Biochemist: The target is a DUF1934 domain-containing protein from Bacillaceae: MSTPVKINVKTTINEQETFELVVFGQYDQKEHSSYLRYEEVLEEGSVRTIVKTTDDEVLILRSGAVKMRLPFQLHKKMKGSFETPLGRFDTTTTAQRLQHGKGMIDILYDFSLQGSHAGTYHMEISFQEDKI

The starting design is a 94-residue minibinder: NEEEFIELLIELAKIYMVGGAFSSNSKYTTKDGEEKKYTPEQIKELFRKMREIMKENGLDYSKDDSSSSFDSIFDASFDNPNLDPIDPIDFFDQ

The predicted pose of the binder on its target:
């Protein structure tokens, strides 16, 4: 059963730059997993995002104007992908911190593209039911 | 060269990974507290430059058609709350 939620996504890159997004989406809790779904409308087209959370893993999938598969496990170098009209690029994500629960997902990770370090990202996702 | 391409790819990924660097519901704040936005023109120029570098250096990052399978599975998982979502990680790990 999907619950409508208001979602705040804050990403800080290298402790220097901050990107913030407020969006509305859906939250689903399953027996062993949970799913956060939202859509962004960009000038180039929309991007849809699914954030899947299990006890020890987070998976972020994005589709539309770009395509991404970013897996996260604590202290594990995980392979993913980033696809654009230019091509498909290999990513790695290595979570230094991975916490979630009570309407929040907090991931601190090292991000690499095609074998090159791209930065240290701190992603904070908070969400709360959008009705009361 | 490829090093220059990767630097531009990192910038492109930054724009698209964090979602909303260029949307109306977003805010980009620099280290100094200055609010900025990436414009569509800046993004188009970034793509043009990257395509030029790829052509000049013979870089090819295309892959097979697995991308179309991803779209179908993703859309089914996104659009259908009545199904247990197809687990995209299991599909992509095969």
């Amino acid at each position: 059963m999907s619950t409508p939620v208001k979602i705040n996504v804050k990403t800080t890159i290298n402790e220097q730059e901050t990107f913030e997004l407020v969006v509305f989406g859906q939250y689903d809790q399953k027996e062993h997993s949970s799913y956060l779904r939202y859509e962004e409308v960009l000038e180039e087209g929309s991007v849809r995002t699914i954030v899947k959370t299990t006890d020890d893993e987070v998976l972020i999938l994005r589709s539309g104007a770009v395509k991404m598969r970013l897996p996260f496990q604590l202290h594990k170098k995980m392979k993913g992908s980033f696809e654009t009209p230019l091509g498909r690029f290999d990513t790695t994500t290595t979570a230094q911190r991975l916490q979630h629960g009570k309407g929040m997902i907090d991931i601190l990770y090292d991000f690499s593209l095609q074998g090159s370090h791209a930065g240290t990202y701190h992603m904070e996702i908070s969400f709360q039911e959008d009705k009361i | 060269n490829e090093e220059e391409f990767i630097e531009l790819l990192i910038e492109l990924a930054k724009i698209y990974m964090v979602g909303g660097a260029f949307s109306s519901n977003s805010k980009y704040t620099t280290k100094d507290g200055e609010e900025k936005k990436y414009t569509p023109e800046q993004i188009k120029e970034l793509f043009r430059k990257m395509r030029e570098i790829m052509k000049e250096n013979g870089l090819d990052y295309s892959k097979d058609d697995s991308s179309s399978s991803f779209d179908s599975i993703f859309d089914a998982s996104f659009d259908n709350p009545n199904l247990d979502p197809i687990d995209p990680i299991d599909f992509f790990d095969q």

How does it sit?

Structural biologist: All structures and binding effects here are computed, not measured. Binder helix 1 lies across a hydrophobic surface including target F82, F89, F111 and L113, while helix 2 covers target L86. A short binder strand pairs with the target's backbone at T18 and E20. Helix 3 rests on the target's sheet around I50 and L61, forming salt bridges with its R48 and K67.

Biochemist: Suppose the binder carried F5→Y, S26→P, S67→R and F70→L. Would it bind more poorly?

Structural biologist: Yes, it is predicted to. Position 5 in helix 1 loosens against target F89, and position 70 in helix 3 leaves target K67. The arginine pairs with target E83 but approaches the positive R88, while proline may strain the binder's strand. No single cause is isolated, and the start remains the running best.

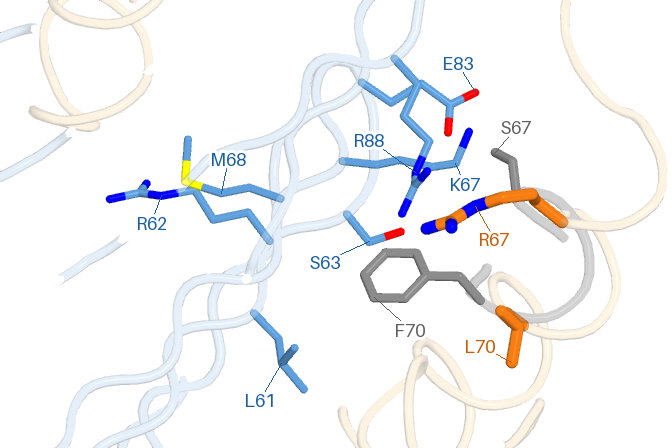
S67→R and F70→L near target K67, E83 and R88, with old side chains gray, new ones orange and target residues blue. Dashes in these pictures mark polar contacts in a single prediction; the description keeps to bonds found in a majority of the models.

Biochemist: Is binding lost with I10→K, G19→P, Y38→M and D79→N?

Structural biologist: No, predicted binding is preserved. The lysine in helix 1 hydrogen-bonds to target S116 and H117, and the loop proline meets target V9. These gains may offset losing contact with target F19 and a salt bridge to target R48. None is carried forward.

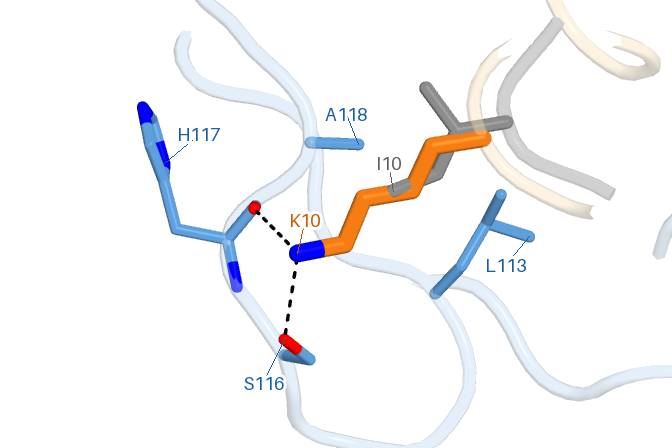
I10→K beside target S116, H117 and A118.

Biochemist: Do F5→Q, L9→Y, K31→Y and D87→L hurt binding?

Structural biologist: Yes, badly, in the prediction. Position 5 leaves target F89, and position 9 keeps F89 but loses target F82 and L113. New loop contacts with target Q16, L61 and R69 apparently cannot make up for the poorer hydrophobic fit of helix 1.

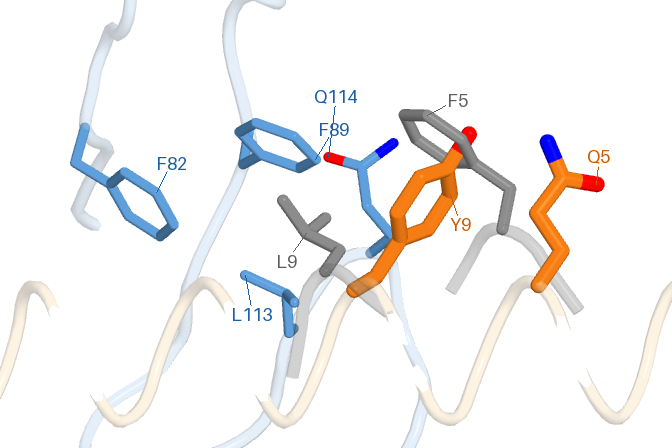
L9→Y and F5→Q near target F82, F89 and L113.

Biochemist: Suppose Y28→L, M54→D, K63→P and F78→S were present. Would this be a poorer binder?

Structural biologist: Yes, a poorer one is expected. The binder's strand loses a hydrogen bond to target E17, position 63 leaves target R88, and serine gives up the ring's contacts around target R48 and I50. In helix 2, a charged aspartate abandons target L86, which suited the oily methionine. Any of these could contribute.

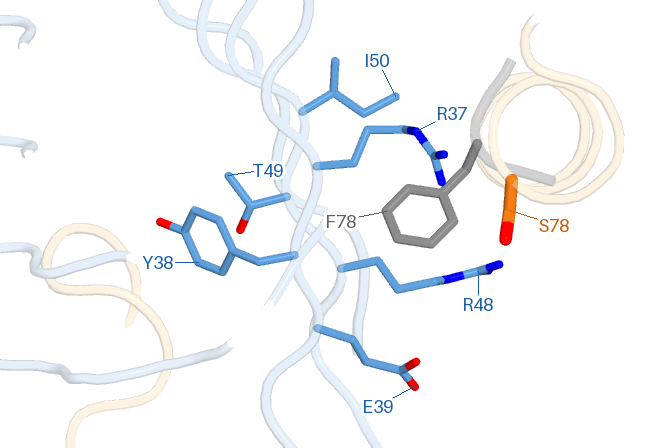
F78→S near target R37, Y38, R48 and I50.

Biochemist: Is binding lost with L9→Y, A13→M, F70→Y and F74→T?

Structural biologist: Yes, modelled binding declines. The larger helix 1 residues reach more of the hydrophobic surface, and position 70 shifts from target K67 to R69. Threonine at 74, however, loses target R48, T49 and R62. The missing ring in helix 3 may be responsible, or crowding under helix 1.

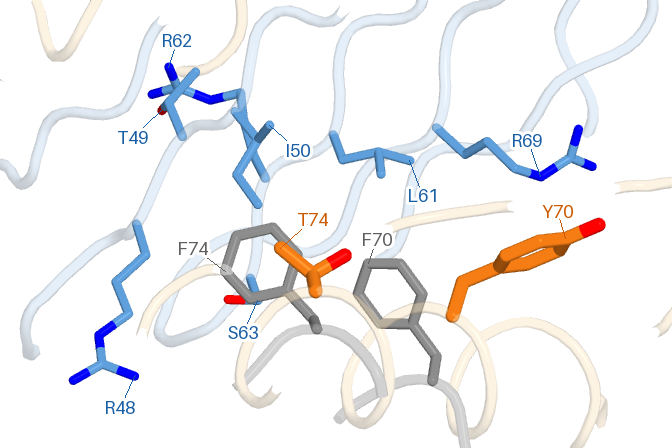
F74→T and F70→Y near target I50, L61, S63 and R69.

Biochemist: Does P85→E alone hurt the binder?

Structural biologist: No, predicted binding is essentially unchanged. This loop position loses its contact with target Y35, which therefore seems dispensable.

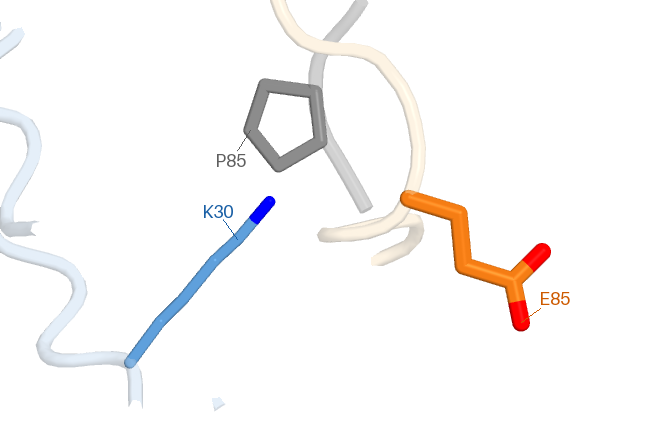
P85→E near target K30, with the old binder laid onto the new pose.

Biochemist: Suppose the binder had R51→M. Would it do worse?

Structural biologist: No, it is predicted to do about as well. Both side chains reach target L86 from helix 2, suggesting that arginine's hydrocarbon stem, rather than its charge, serves here. The start is still the running best.

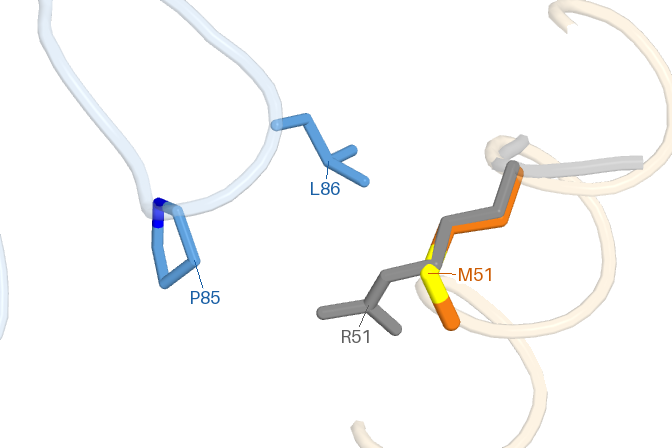
R51→M beside target P85 and L86.

Biochemist: Is binding lost with A13→S, F22→D, T29→I and S62→E?

Structural biologist: No, the prediction shows a gain, and this variant becomes the running best. Serine still touches target F82, and isoleucine keeps the backbone pairing with target T18. In the loops, aspartate leaves target L42 and nears the like-charged E44, while glutamate only grazes target R88. Binder Y16 gains contact with target L42 and F82, but the contacts offer no clear explanation.

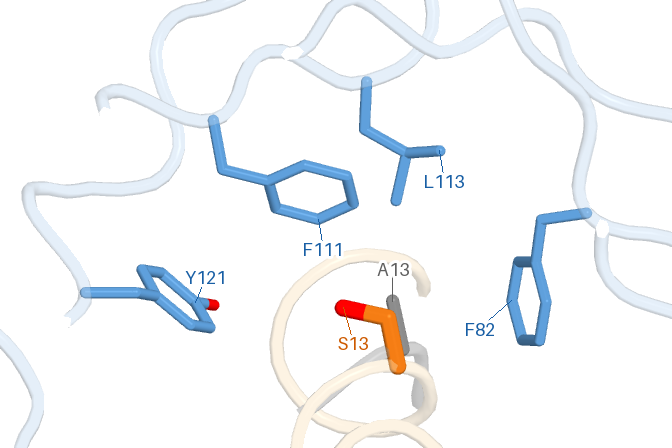
A13→S near target F82, F111 and L113.

Biochemist: On that new background, does G20→R hurt?

Structural biologist: No, computed binding hardly changes. The loop exchanges a backbone hydrogen bond to target E40 for contact with target L42 and a salt bridge to E44. It looks like an even trade, and glycine stays.

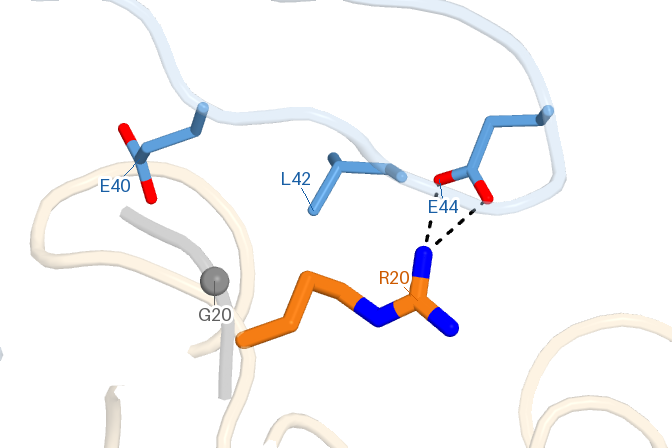
G20→R beside target E40, L42 and E44.

Biochemist: Suppose L9→V were present. Would binding be poorer?

Structural biologist: No, it is expected to be about as good. Valine still reaches target F82, F89 and L113, so a smaller aliphatic residue seems sufficient at this point on helix 1. The running best keeps leucine.

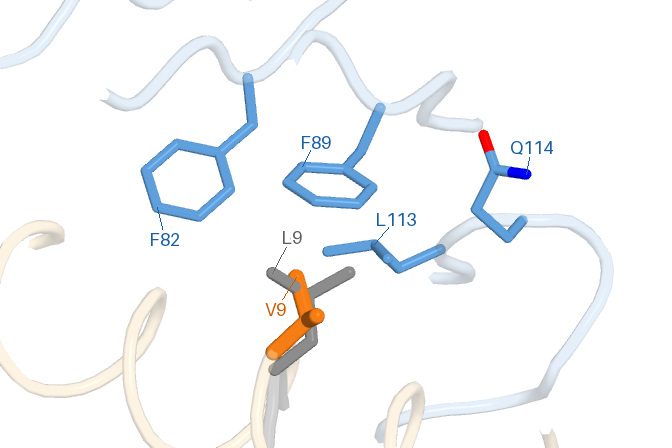
L9→V among target F82, F89 and L113.

Biochemist: Is binding lost with E62→A?

Structural biologist: No, it is preserved in the model. Either loop residue merely brushes target R88, so the glutamate probably does not explain the earlier gain, though it stays.

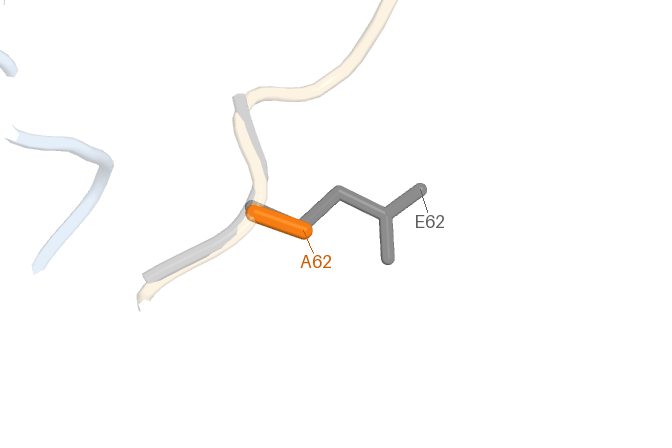
E62→A, with no target residue close enough to be drawn.

Biochemist: Do K14→I, M50→F, K63→L and S77→V hurt binding?

Structural biologist: Yes, the predicted loss is large. Isoleucine in helix 1 keeps the nonpolar contacts but cannot form lysine's salt bridge to target E17. Position 63 loses target P85 and G87, and position 77 trades its backbone bond to target R37 for contact with I50. The new ring in helix 2 reaches target F89, perhaps displacing binder Y61, which loses both that residue and its backbone pairing with target R88. These effects cannot be separated.

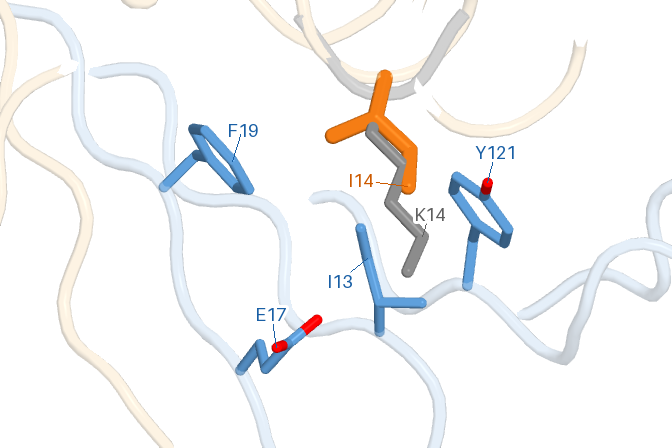
K14→I near target I13, E17 and F19.

Biochemist: Suppose the binder carried I10→L, Y16→W, G20→D and R51→Q. Would it be poorer?

Structural biologist: Yes, according to the prediction. Positions 10 and 51 keep their partners. Tryptophan in helix 1 lacks tyrosine's hydroxyl and loses the hydrogen bond to target E44. Position 20 loses its bond to target E40 and brings negative charge to an acidic region. Either change is a plausible cause.

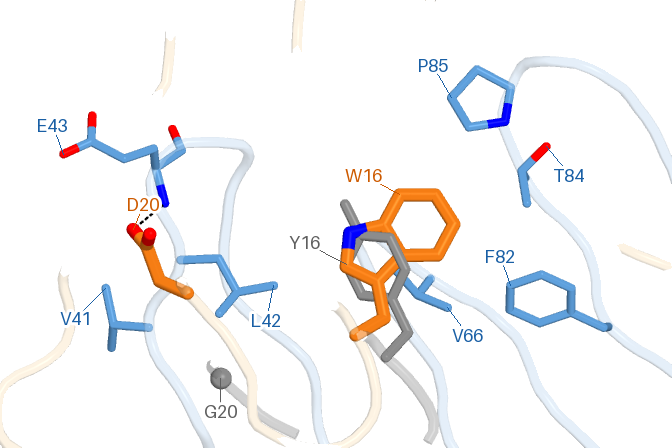
Y16→W and G20→D near target L42, E43, V66 and F82.

Biochemist: Is binding lost with M17→Q, E62→S, S77→A and P85→G?

Structural biologist: No, predicted binding holds. Glutamine in helix 1 keeps only Y121 from a target cluster that also includes M68, L70, Y109 and F111, and the other new residues make little contact. A new salt bridge from binder K63 to target E83 may compensate, but the tolerance is largely unexplained.

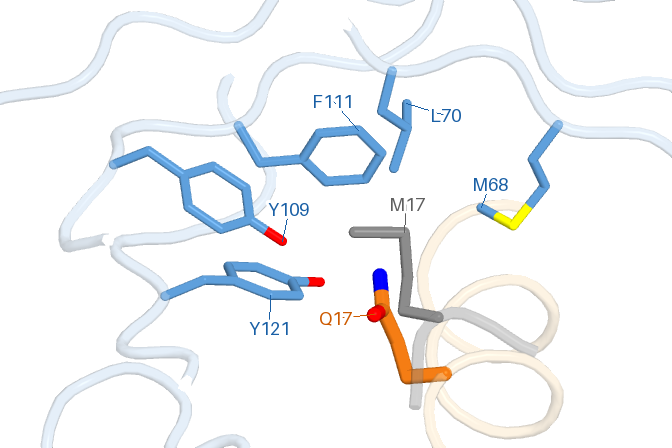
M17→Q near target M68, Y109, F111 and Y121.

Biochemist: Do V18→A, K63→I, D75→N and F78→L hurt?

Structural biologist: No, modelled binding is much the same, and the running best stands. Alanine still meets target T11 and F19, and isoleucine target E83 and G87. Helix 3 loses its salt bridges to target R48 and most contacts at position 78. Those may be dispensable, or offset as binder A21 and D22 settle against target L42 and L21.

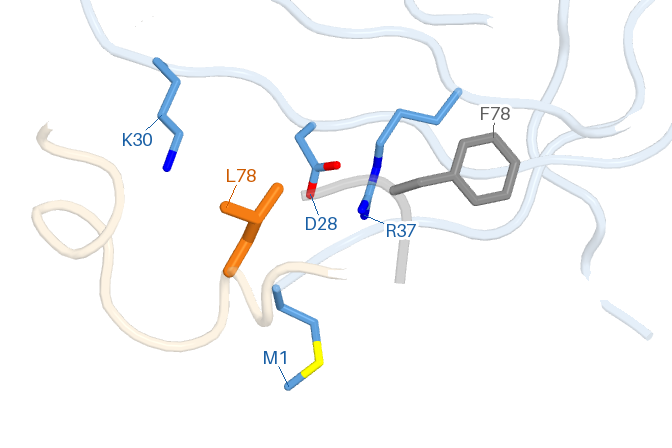
F78→L near target D28, K30 and R37, with the old binder laid onto the new pose.

Biochemist: Suppose V18→G alone were present. Would this become a poorer binder?

Structural biologist: No, a better one is predicted, and it becomes the running best. Glycine scarcely reaches target T11 and F19, but binder A21 and D22 again meet target L42 and L21, and D22 moves clear of target E44. Removing the side chain at the end of helix 1 may let the following loop fit better.

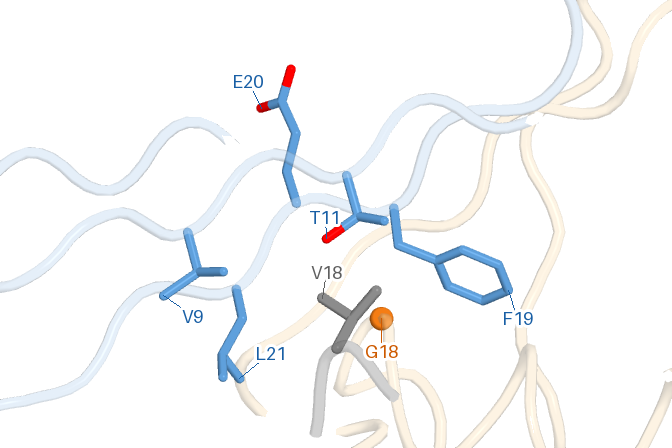
V18→G near target T11, F19 and L21.

Biochemist: Which design is best overall?

Structural biologist: The one carrying A13→S, V18→G, F22→D, T29→I and S62→E: NEEEFIELLIELSKIYMGGGADSSNSKYITKDGEEKKYTPEQIKELFRKMREIMKENGLDYEKDDSSSSFDSIFDASFDNPNLDPIDPIDFFDQ

It is predicted to bind far better than the start, and its interface is modelled with confidence.

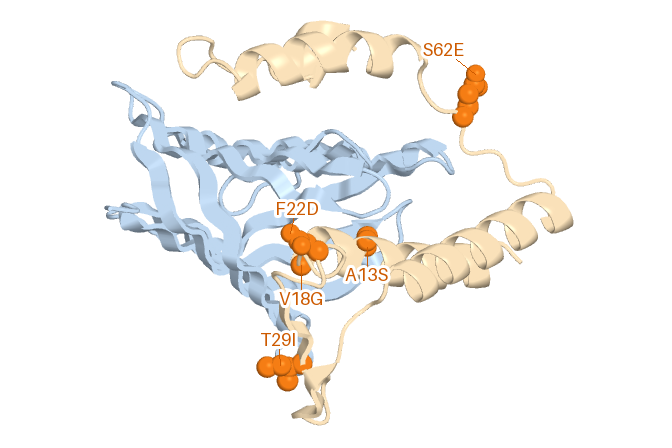
The final complex, with the target pale blue, the binder pale orange and side chains that differ from the start as orange spheres.

Biochemist: So what does this target want from a binder?

Structural biologist: The predictions favor hydrophobic cover for target F82, F89 and L113, with phenylalanine at binder position 5 and leucine or valine at 9. The favored designs also keep binder M50 and M54 on target L86, and binder F74 over target I50 and L61. Their polar anchors are binder K14 and Y28 to target E17, binder Y16 to target E44, and backbone pairing through the binder's strand and Y61. Most of this is inferred from grouped substitutions. Only glycine at 18 improves the prediction in isolation, while S13, D22, I29 and E62 help as a set.

The predictions argue against tyrosine at binder position 9, a bulky ring at 50, aspartate at 20 or 54, and removing the charge at 14 or the ring at 74, though each appears only alongside other changes. Positions 51, 62 and 85 look tolerant. Overall, they favor preserving the anchors and leaving room at the end of helix 1 over adding bulk for extra contact.